# Substitutions in an antibody Fv against a carrier domain-containing protein

The target was a carrier domain-containing protein from Gammaproteobacteria.

Target sequence (residues cited without a prefix): MVNREIVMDYILSCLQDLVKNGVEIKPDSDLVNDLGLESIKVMDLLMMLEDRFDISIPINILLDVKTPAQLMETLLPWLENN

Starting Fv (heavy chain H: and light chain L:, each numbered sequentially): VH: QVQLVQSGAEVKKPGSSVKVSCKASGGSINDLLISWVRQAPGQGLEWMGWILPSRGRTNYAQKFQGRVIITADESSNTAYMELNSLKSEDTAVYYCAKIVLYYSSSGGFYLIFALDIWGQGTMVTVSS VL: DIVLTQTPLSLPVSLGDQASISCRSSQSLLDENGINNLHWYLQKPGQSPKLLIYKASDRASGVPDRFSGSGSGTDFTLKISRVEAEDLGVYFCSQMGYHTPATFGAGTKLELK

Backbone model:
């Protein structure tokens, strides 16, 4: 069973490494507009998630993901089924 | 605009190794996803693998698994492709190329894996 | 691996002709979002390949509108409405994905009659 708190904590931890210093990171922060993530950094985030949870993420399930909370919610059913 | 400049032509003997460099300019290599593709004389294109330099993560074509090592060095802004145990059929032009990444303006992720910027190519000749 | 079959392998033309190149995939390249993950490259003599068309029909930056791509699923076409001298070379179709090994068609040489 994949714990929601573990997934969220890991997502936020990854973003601490990817986002410029001094930017506050919340579960409802907009990845692009609030956090300033570029496409390549989003690619980094996806790879970190695949490594941590030992999965292959179908890129297209992440369409319309804008926030860490949305990313977690999108990944949870996938992690539970795989 | 990012540009990719590769090292010069090489002549190698069978059984040896070659390491081709691919230097980025106009941007950081850590902001790129770099693919390696080769083309034997008069032949088509053959994908070898890619690297995400920011994480050092690689993905190799099955044909080259165990013979190819793709690396990147942030301090020199350069990616490298090393091919070991060379054979005459490895004679080819070797290209590095940047993979296009697309982040949806609607706020979602959508990645397009196409090669939009190519290096000039490096001829590697393997002959005895 | 996904096999891409191009026809014809050689396409002799006169300048100003319309040209049409076919690419057939062994598996559908249409994803669940309606995107066809098929790309076209041109390699001019003595040059590196250059991206012409991505997602089956979208022109890369700087590509003239005489180039158009079409098709879906397994069958794709690249058309050139009026061939110019700078269009001569070898055309490749390709597919590549995050988890999918990249493959290329064998190429179509567009050359003068």
């Amino acid at each position: 069973m994949v714990n929601r708190e573990i997934v969220m904590d890991y997502i936020l931890s990854c973003l601490q490494d990817l986002v410029k210093n001094g930017v506050e990171i919340k579960p409802d922060s907009d990845l692009v507009n609030d956090l300033g993530l570029e496409s390549i950094k989003v690619m980094d985030l996806l790879m970190m998630l695949e490594d941590r949870f030992d999965i292959s993420i179908p890129i297209n399930i992440l369409l319309d993901v804008k926030t860490p909370a949305q990313l977690m919610e999108t990944l949870l059913p996938w992690l539970e089924n795989n | 605009q990012v540009q990719l400049v590769q090292s010069g032509a090489e002549v190698k003997k069978p059984g040896s190794s070659v390491k081709v460099s691919c230097k980025a300019s106009g941007g950081s290599i850590n902001d790129l996803l770099i693919s390696w593709v080769r083309q034997a004389p008069g032949q088509g294109l053959e994908w070898m693998g890619w690297i995400l330099p920011s994480r050092g993560r690689t993905n190799y074509a099955q044909k080259f698994q165990g013979r190819v090592i793709i690396t990147a060095d942030e301090s020199s802004n350069t990616a490298y492709m090393e091919l070991n145990s060379l054979k005459s059929e490895d004679t080819a032009v070797y290209y590095c190329a940047k993979i296009v990444l697309y982040y949806s303006s609607s706020g979602g992720f959508y990645l397009i894996f196409a090669l939009d910027i190519w290096g000039q190519g490096t001829m590697v000749t393997v002959s005895s | 691996d996904i096999v891409l079959t191009q026809t014809p392998l050689s396409l002799p033309v006169s300048l100003g002709d319309q040209a049409s190149i076919s690419c057939r995939s062994s598996q559908s390249l249409l994803d669940e979002n309606g995107i066809n993950n098929l790309h076209w490259y041109l390699q001019k003599p003595g040059q590196s390949p250059k991206l012409l068309i991505y997602k089956a029909s979208d022109r890369a930056s700087g590509v003239p509108d005489r180039f158009s791509g079409s098709g879906s699923g397994t069958d794709f076409t690249l058309k050139i409405s009026r061939v110019e001298a700078e269009d001569l070379g070898v055309y490749f179709c390709s597919q590549m994905g995050y988890h999918t090994p990249a493959t290329f068609g064998a190429g179509t040489k567009l050359e003068l009659k």

Nothing was measured in the laboratory; all structures and outcomes were computed predictions.

1. The first mutant combined H:L33N and H:S106Q. H:L33 had grazed I40 and M43, and H:S106 had made a backbone hydrogen bond to K66. The predicted verdict was weaker binding. The mutant could not be placed reliably on the target, so contacts offered no explanation, and the starting Fv remained the template.

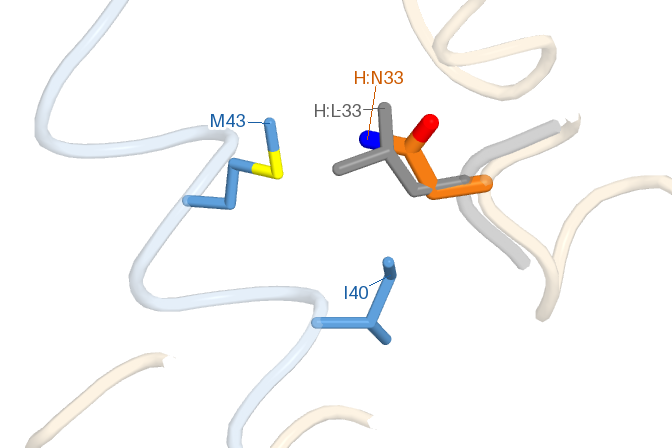
H:L33N beside I40 and M43, with the old side chain gray, the new one orange and target residues blue. Dashes in these pictures mark polar contacts in a single prediction; the text counts only contacts that most of the models share.

2. L:E32P replaced a CDR-L1 glutamate that only brushed N60. Modelled binding stayed about level. Proline packed against N60, while H:F109 lost its backbone hydrogen bond with L62, perhaps offsetting that contact. The template was kept.

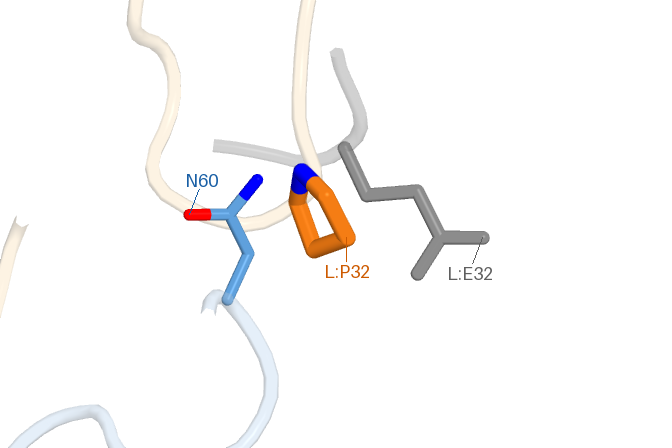
L:E32P beside N60.

3. H:Y103S was paired with L:N33S. The CDR-H3 tyrosine had packed against V32 and S39, with a backbone hydrogen bond to S39; the asparagine had rested on N60 and L63. The computed call was better, and this mutant became the template. H:S103 kept the S39 bond, L:S33 hydrogen-bonded to the N60 backbone while still touching L63, and H:L52 reached M43. Smaller side chains may have let the loops settle closer, though neither substitution was tested alone.

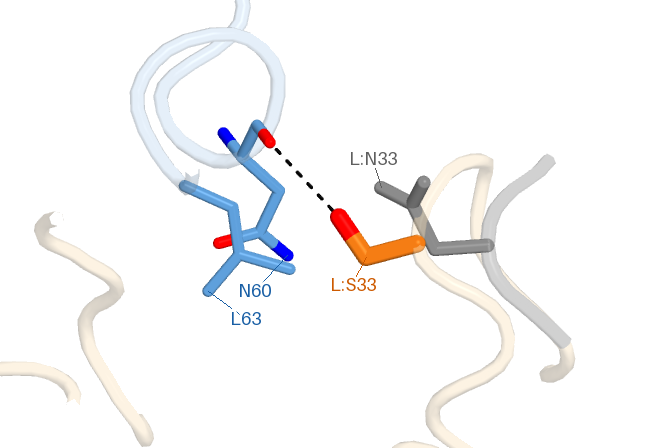
L:N33S with N60 and L63.

4. H:N30Y and H:S104F replaced an asparagine at the fringe of I40 and a serine lying against L63. Taking on both was predicted to change binding little, and neither was retained. H:Y30 found no lasting partner, H:F104 merely grazed V32, and H:L52 left M43. The rings apparently added bulk without useful packing.

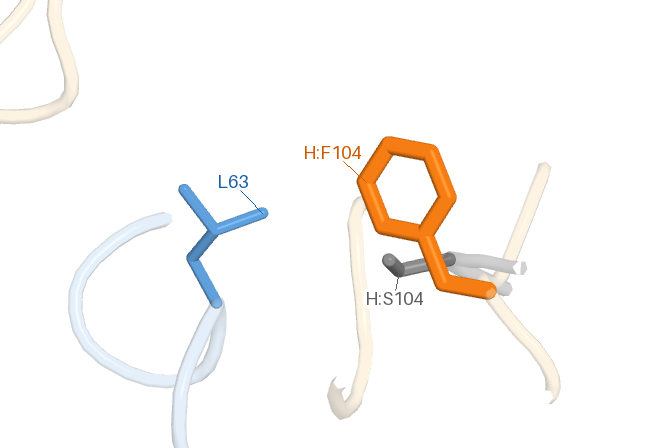
H:S104F near L63.

5. H:I29V shortened a CDR-H1 residue that had no stable contact with the target. Predicted binding held steady, and the template stood. Valine made no stable contact either, consistent with a position outside the interface.

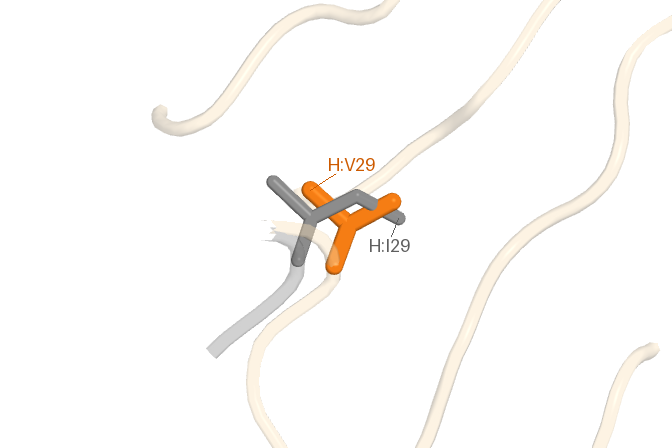
H:I29V, with no target residue near enough to show.

6. H:G108A added a methyl group where glycine had skimmed L62, L63, V65 and K66. Computed binding stayed put, as did the template. Alanine packed against L63 and H:L101 gained contact with S39, but the backbone hydrogen bonds from H:S106 to K66 and from H:F109 to L62 disappeared. New packing may have balanced the lost bonds.

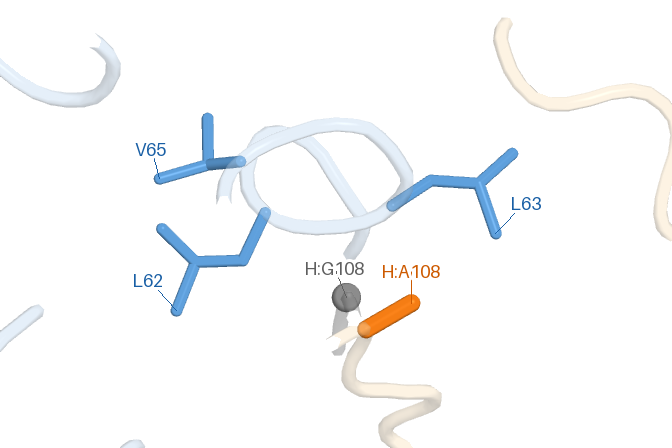
H:G108A with L62, L63 and V65.

7. H:R55E and H:F113L replaced a CDR-H2 arginine lying along D44 and M47 and a CDR-H3 ring resting on M43. The prediction came out worse, and the pair was dropped. H:E55 put its negative charge beside D44, and H:D31 approached the likewise acidic E38. H:L113 touched I59 instead of M43, which also lost H:L111. Both charge repulsion and the uncovering of M43 were plausible causes.

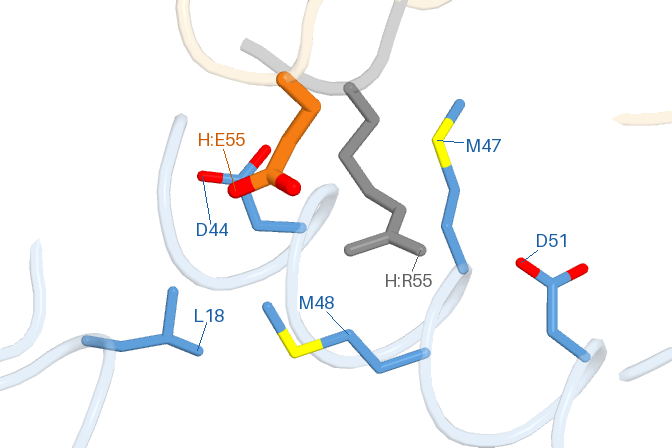
H:R55E among D44, M47, M48 and D51.

8. H:L32Y accompanied H:F109L. H:L32 had scarcely reached I40, whereas H:F109 had packed against L31, V32 and V42 and paired its backbone with L62 and L63. The expected result was a loss of binding, so the template was kept. H:Y32 remained peripheral; H:L109 contacted L31, V42 and L62 and added a backbone bond with V65. These contacts did not readily explain the loss.

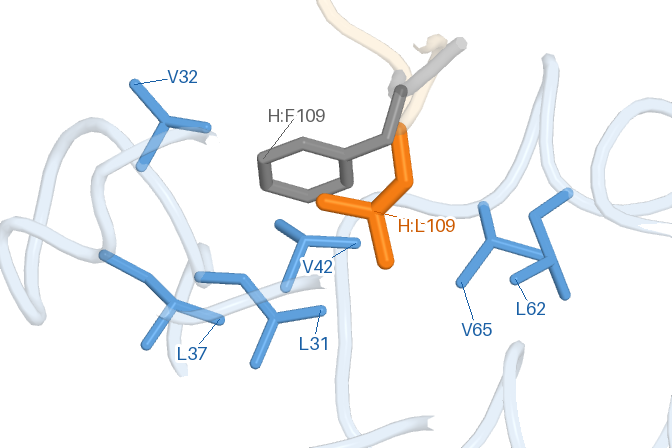
H:F109L among L31, V32, V42, L62 and V65.

9. H:L52Y enlarged a CDR-H2 leucine that lay over I40, M43 and M47. Predicted binding improved, and the mutant became the template. Tyrosine preserved those contacts, packed against D44, and hydrogen-bonded to D44 and the I40 backbone. It probably suited this mixed helical face by offering a ring to the nonpolar side chains and a hydroxyl to their polar neighbours.

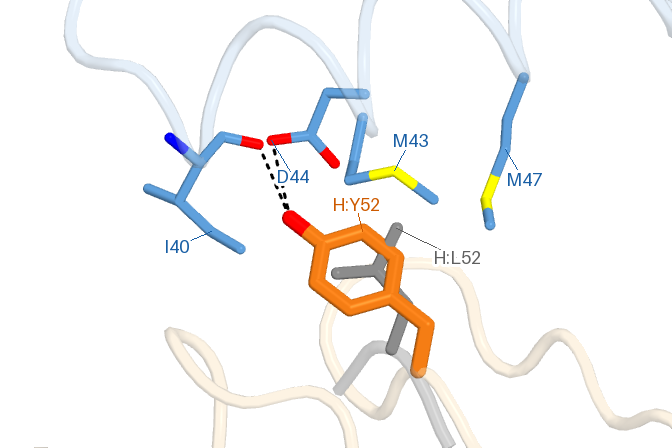
H:L52Y with I40, M43, D44 and M47.

10. H:L101I, H:F109I and H:Y110D were made together in CDR-H3. H:L101 had touched I40, and H:Y110 had touched N60 and L63. H:F109 had spanned L31, V32, L37, S39, V42 and L62. Modelled binding rose sharply, and all three entered the template. H:I101 covered S39, I40 and M43, while H:I109 packed against V42, L62 and V65 and paired its backbone with the last two. H:D110 stayed on L63, joined by L:D31, and L:H99 gained a hydrogen bond to S56. The β-branched isoleucines may have fitted the surface more closely, but the gain could not be assigned to one substitution.

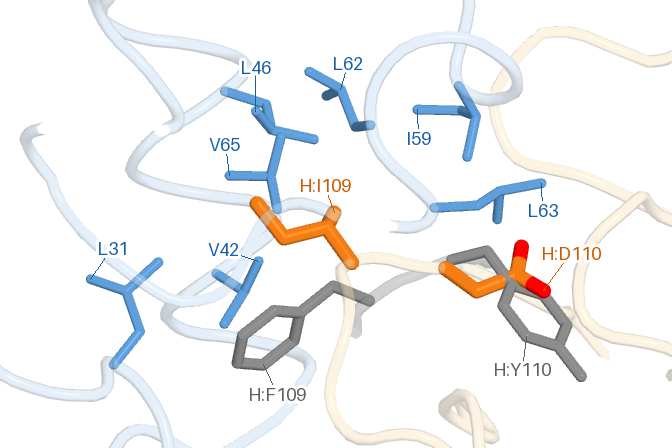
H:F109I and H:Y110D near V42, L62, L63 and V65.

11. H:G108L placed a bulky side chain at the glycine bordering L62, L63, V65 and K66. The computed call was worse, and glycine stayed. Leucine packed against L63 and H:R55 gained a salt bridge with D44, but backbone bonds were lost from H:S106 to K66 and from H:I109 to both L62 and V65. Alanine had been tolerated in an earlier template, so the larger group probably displaced the loop more than its packing could repay.

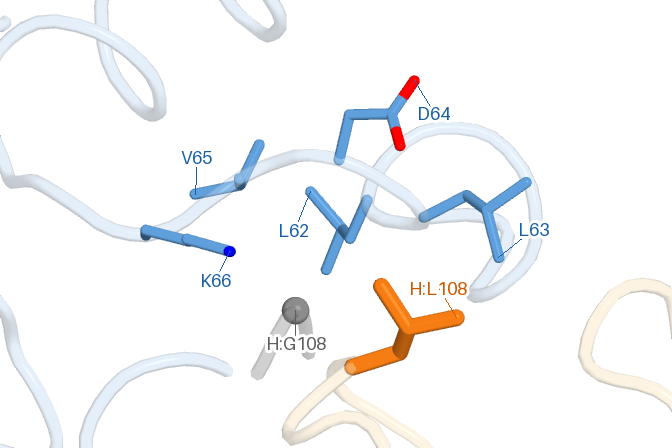
H:G108L beside the stretch from L62 to K66.

12. H:R57G removed an arginine that formed salt bridges with E50 and D51, packed against M47 and hydrogen-bonded to its backbone. Taking on glycine was predicted to cost binding, and the template stood. H:G57 hardly reached M47, and H:W50 lost its contact there too. The arginine likely provided both charge complementarity and cover for the methionine.

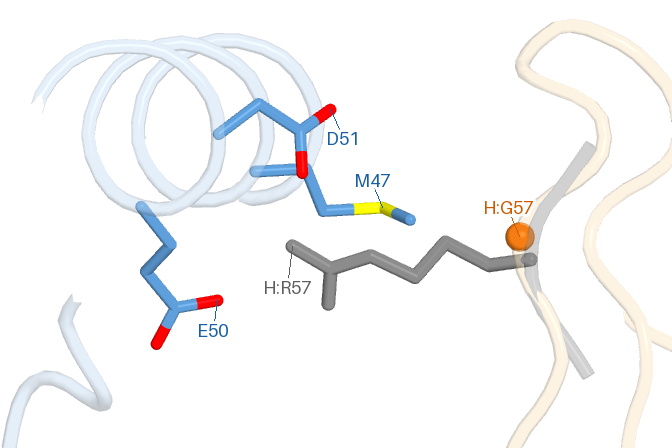
H:R57G with M47, E50 and D51.

13. H:I101V and H:S103T altered the isoleucine covering S39, I40 and M43 and a serine now only brushing S39. The predicted verdict was weaker binding, and neither was kept. Both new residues packed against and hydrogen-bonded to S39, and H:T103 reached V42. However, H:V101 no longer covered I40 or M43, and H:R55 left M48. Lost nonpolar packing seemingly outweighed the added hydrogen bonds.

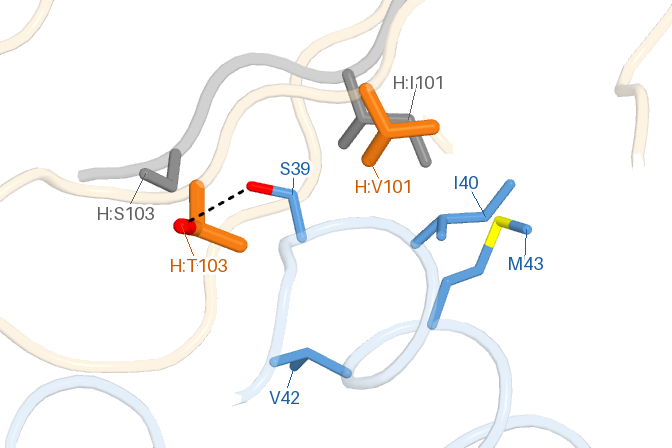
H:I101V and H:S103T with S39, I40, V42 and M43.

14. H:S54Y, H:R57M and H:F113V replaced a serine grazing D44, the arginine engaging M47, E50 and D51, and the ring on M43. Computed binding fell steeply, and the mutant was discarded. H:Y54 made only glancing contacts, H:M57 kept M47 but could form no salt bridges, and H:V113 had no lasting partner. The contacts of H:Y52 with M43, H:R55 with M47 and H:S106 with K66 also lapsed. Together these losses probably overwhelmed the gains, which included a salt bridge from H:R55 to D44.

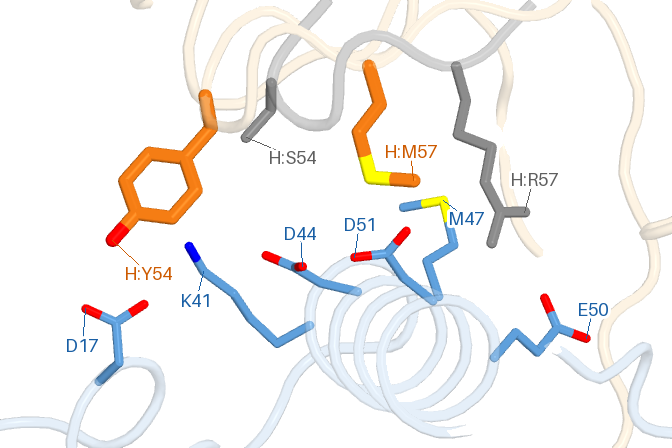
H:R57M and H:S54Y near D44, M47, E50 and D51.

15. H:I109L moved the branch point of the residue that packed against V42, L62 and V65 and paired its backbone with the last two. The prediction came out worse, and isoleucine stayed. Leucine kept the packing and added L31, but lost both backbone bonds. β-Branching may have favored the extended conformation needed for pairing. Leucine had formed these bonds in mutant 8, however, so any such effect depended on its surroundings.

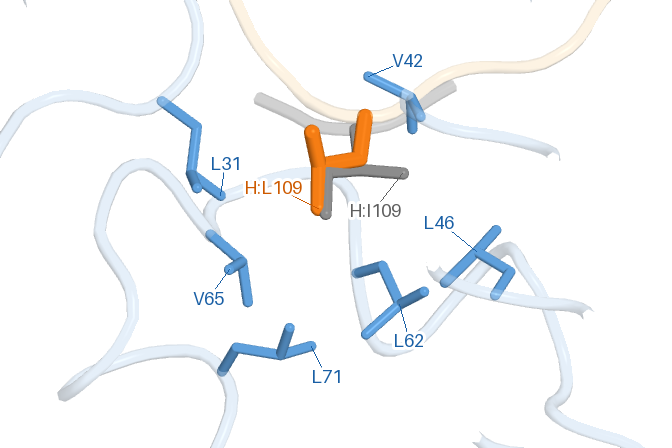
H:I109L among L31, V42, L62 and V65.

16. H:R55K and H:D110E were combined with L:Y98L. H:R55 had lain along D44, M47 and M48, and H:D110 against L63. The CDR-L3 tyrosine had packed against M43, M47, E50 and I59 and hydrogen-bonded to E50. The expected result was a large loss of binding, and the template was kept. Both heavy-chain replacements retained their contacts, whereas L:L98 touched only M43 and L:H99 lost its bond to S56. This pointed toward the missing tyrosine, although no mutant isolated it.

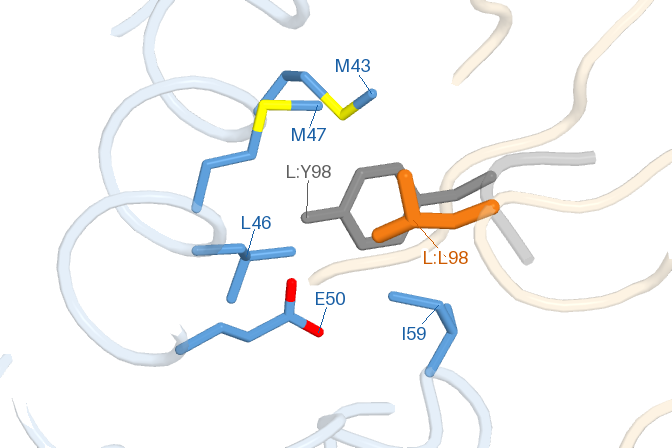
L:Y98L with M43, M47, E50 and I59.

The best design was mutant 10, which carried H:L52Y, H:L101I, H:Y103S, H:F109I, H:Y110D and L:N33S. Its interface was modelled with confidence, and its predicted binding was far better than that of the starting Fv.

Final sequence: VH: QVQLVQSGAEVKKPGSSVKVSCKASGGSINDLLISWVRQAPGQGLEWMGWIYPSRGRTNYAQKFQGRVIITADESSNTAYMELNSLKSEDTAVYYCAKIVIYSSSSGGIDLIFALDIWGQGTMVTVSS VL: DIVLTQTPLSLPVSLGDQASISCRSSQSLLDESGINNLHWYLQKPGQSPKLLIYKASDRASGVPDRFSGSGSGTDFTLKISRVEAEDLGVYFCSQMGYHTPATFGAGTKLELK

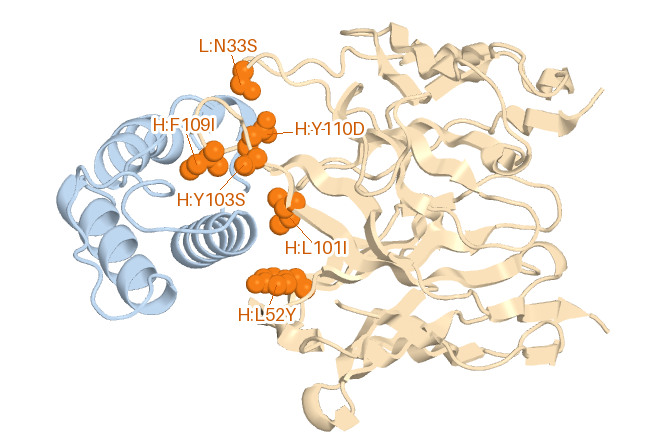
The whole final complex, with the target pale blue, the Fv pale orange and side chains that differ from the start as orange spheres.

Overall, the predictions favored nonpolar cover for I40, M43 and M47, with polar partners for the acids beside them. Tyrosine served both purposes at H:52 and L:98, bonding to D44 and E50 respectively. H:I101, H:L111, H:F113 and H:W50 supplied further packing. Arginine suited H:57, opposite E50 and D51, and a long basic side chain appeared to suit H:55. Along L62 to K66, the preferred CDR-H3 had a small residue at H:108 and isoleucine at H:109, with backbone hydrogen bonds from H:S106 and H:I109. L:H99 added hydrogen bonds to E50, S56 and I57.

The predictions disfavored bulk at H:108, leucine at H:109 and removal of H:R57. On the less certain evidence of combined substitutions, they also disfavored an acid at H:55 and smaller side chains at H:101, H:113 and L:98. Extra contacts brought no predicted benefit when they came at the expense of backbone pairing or cover for the methionines.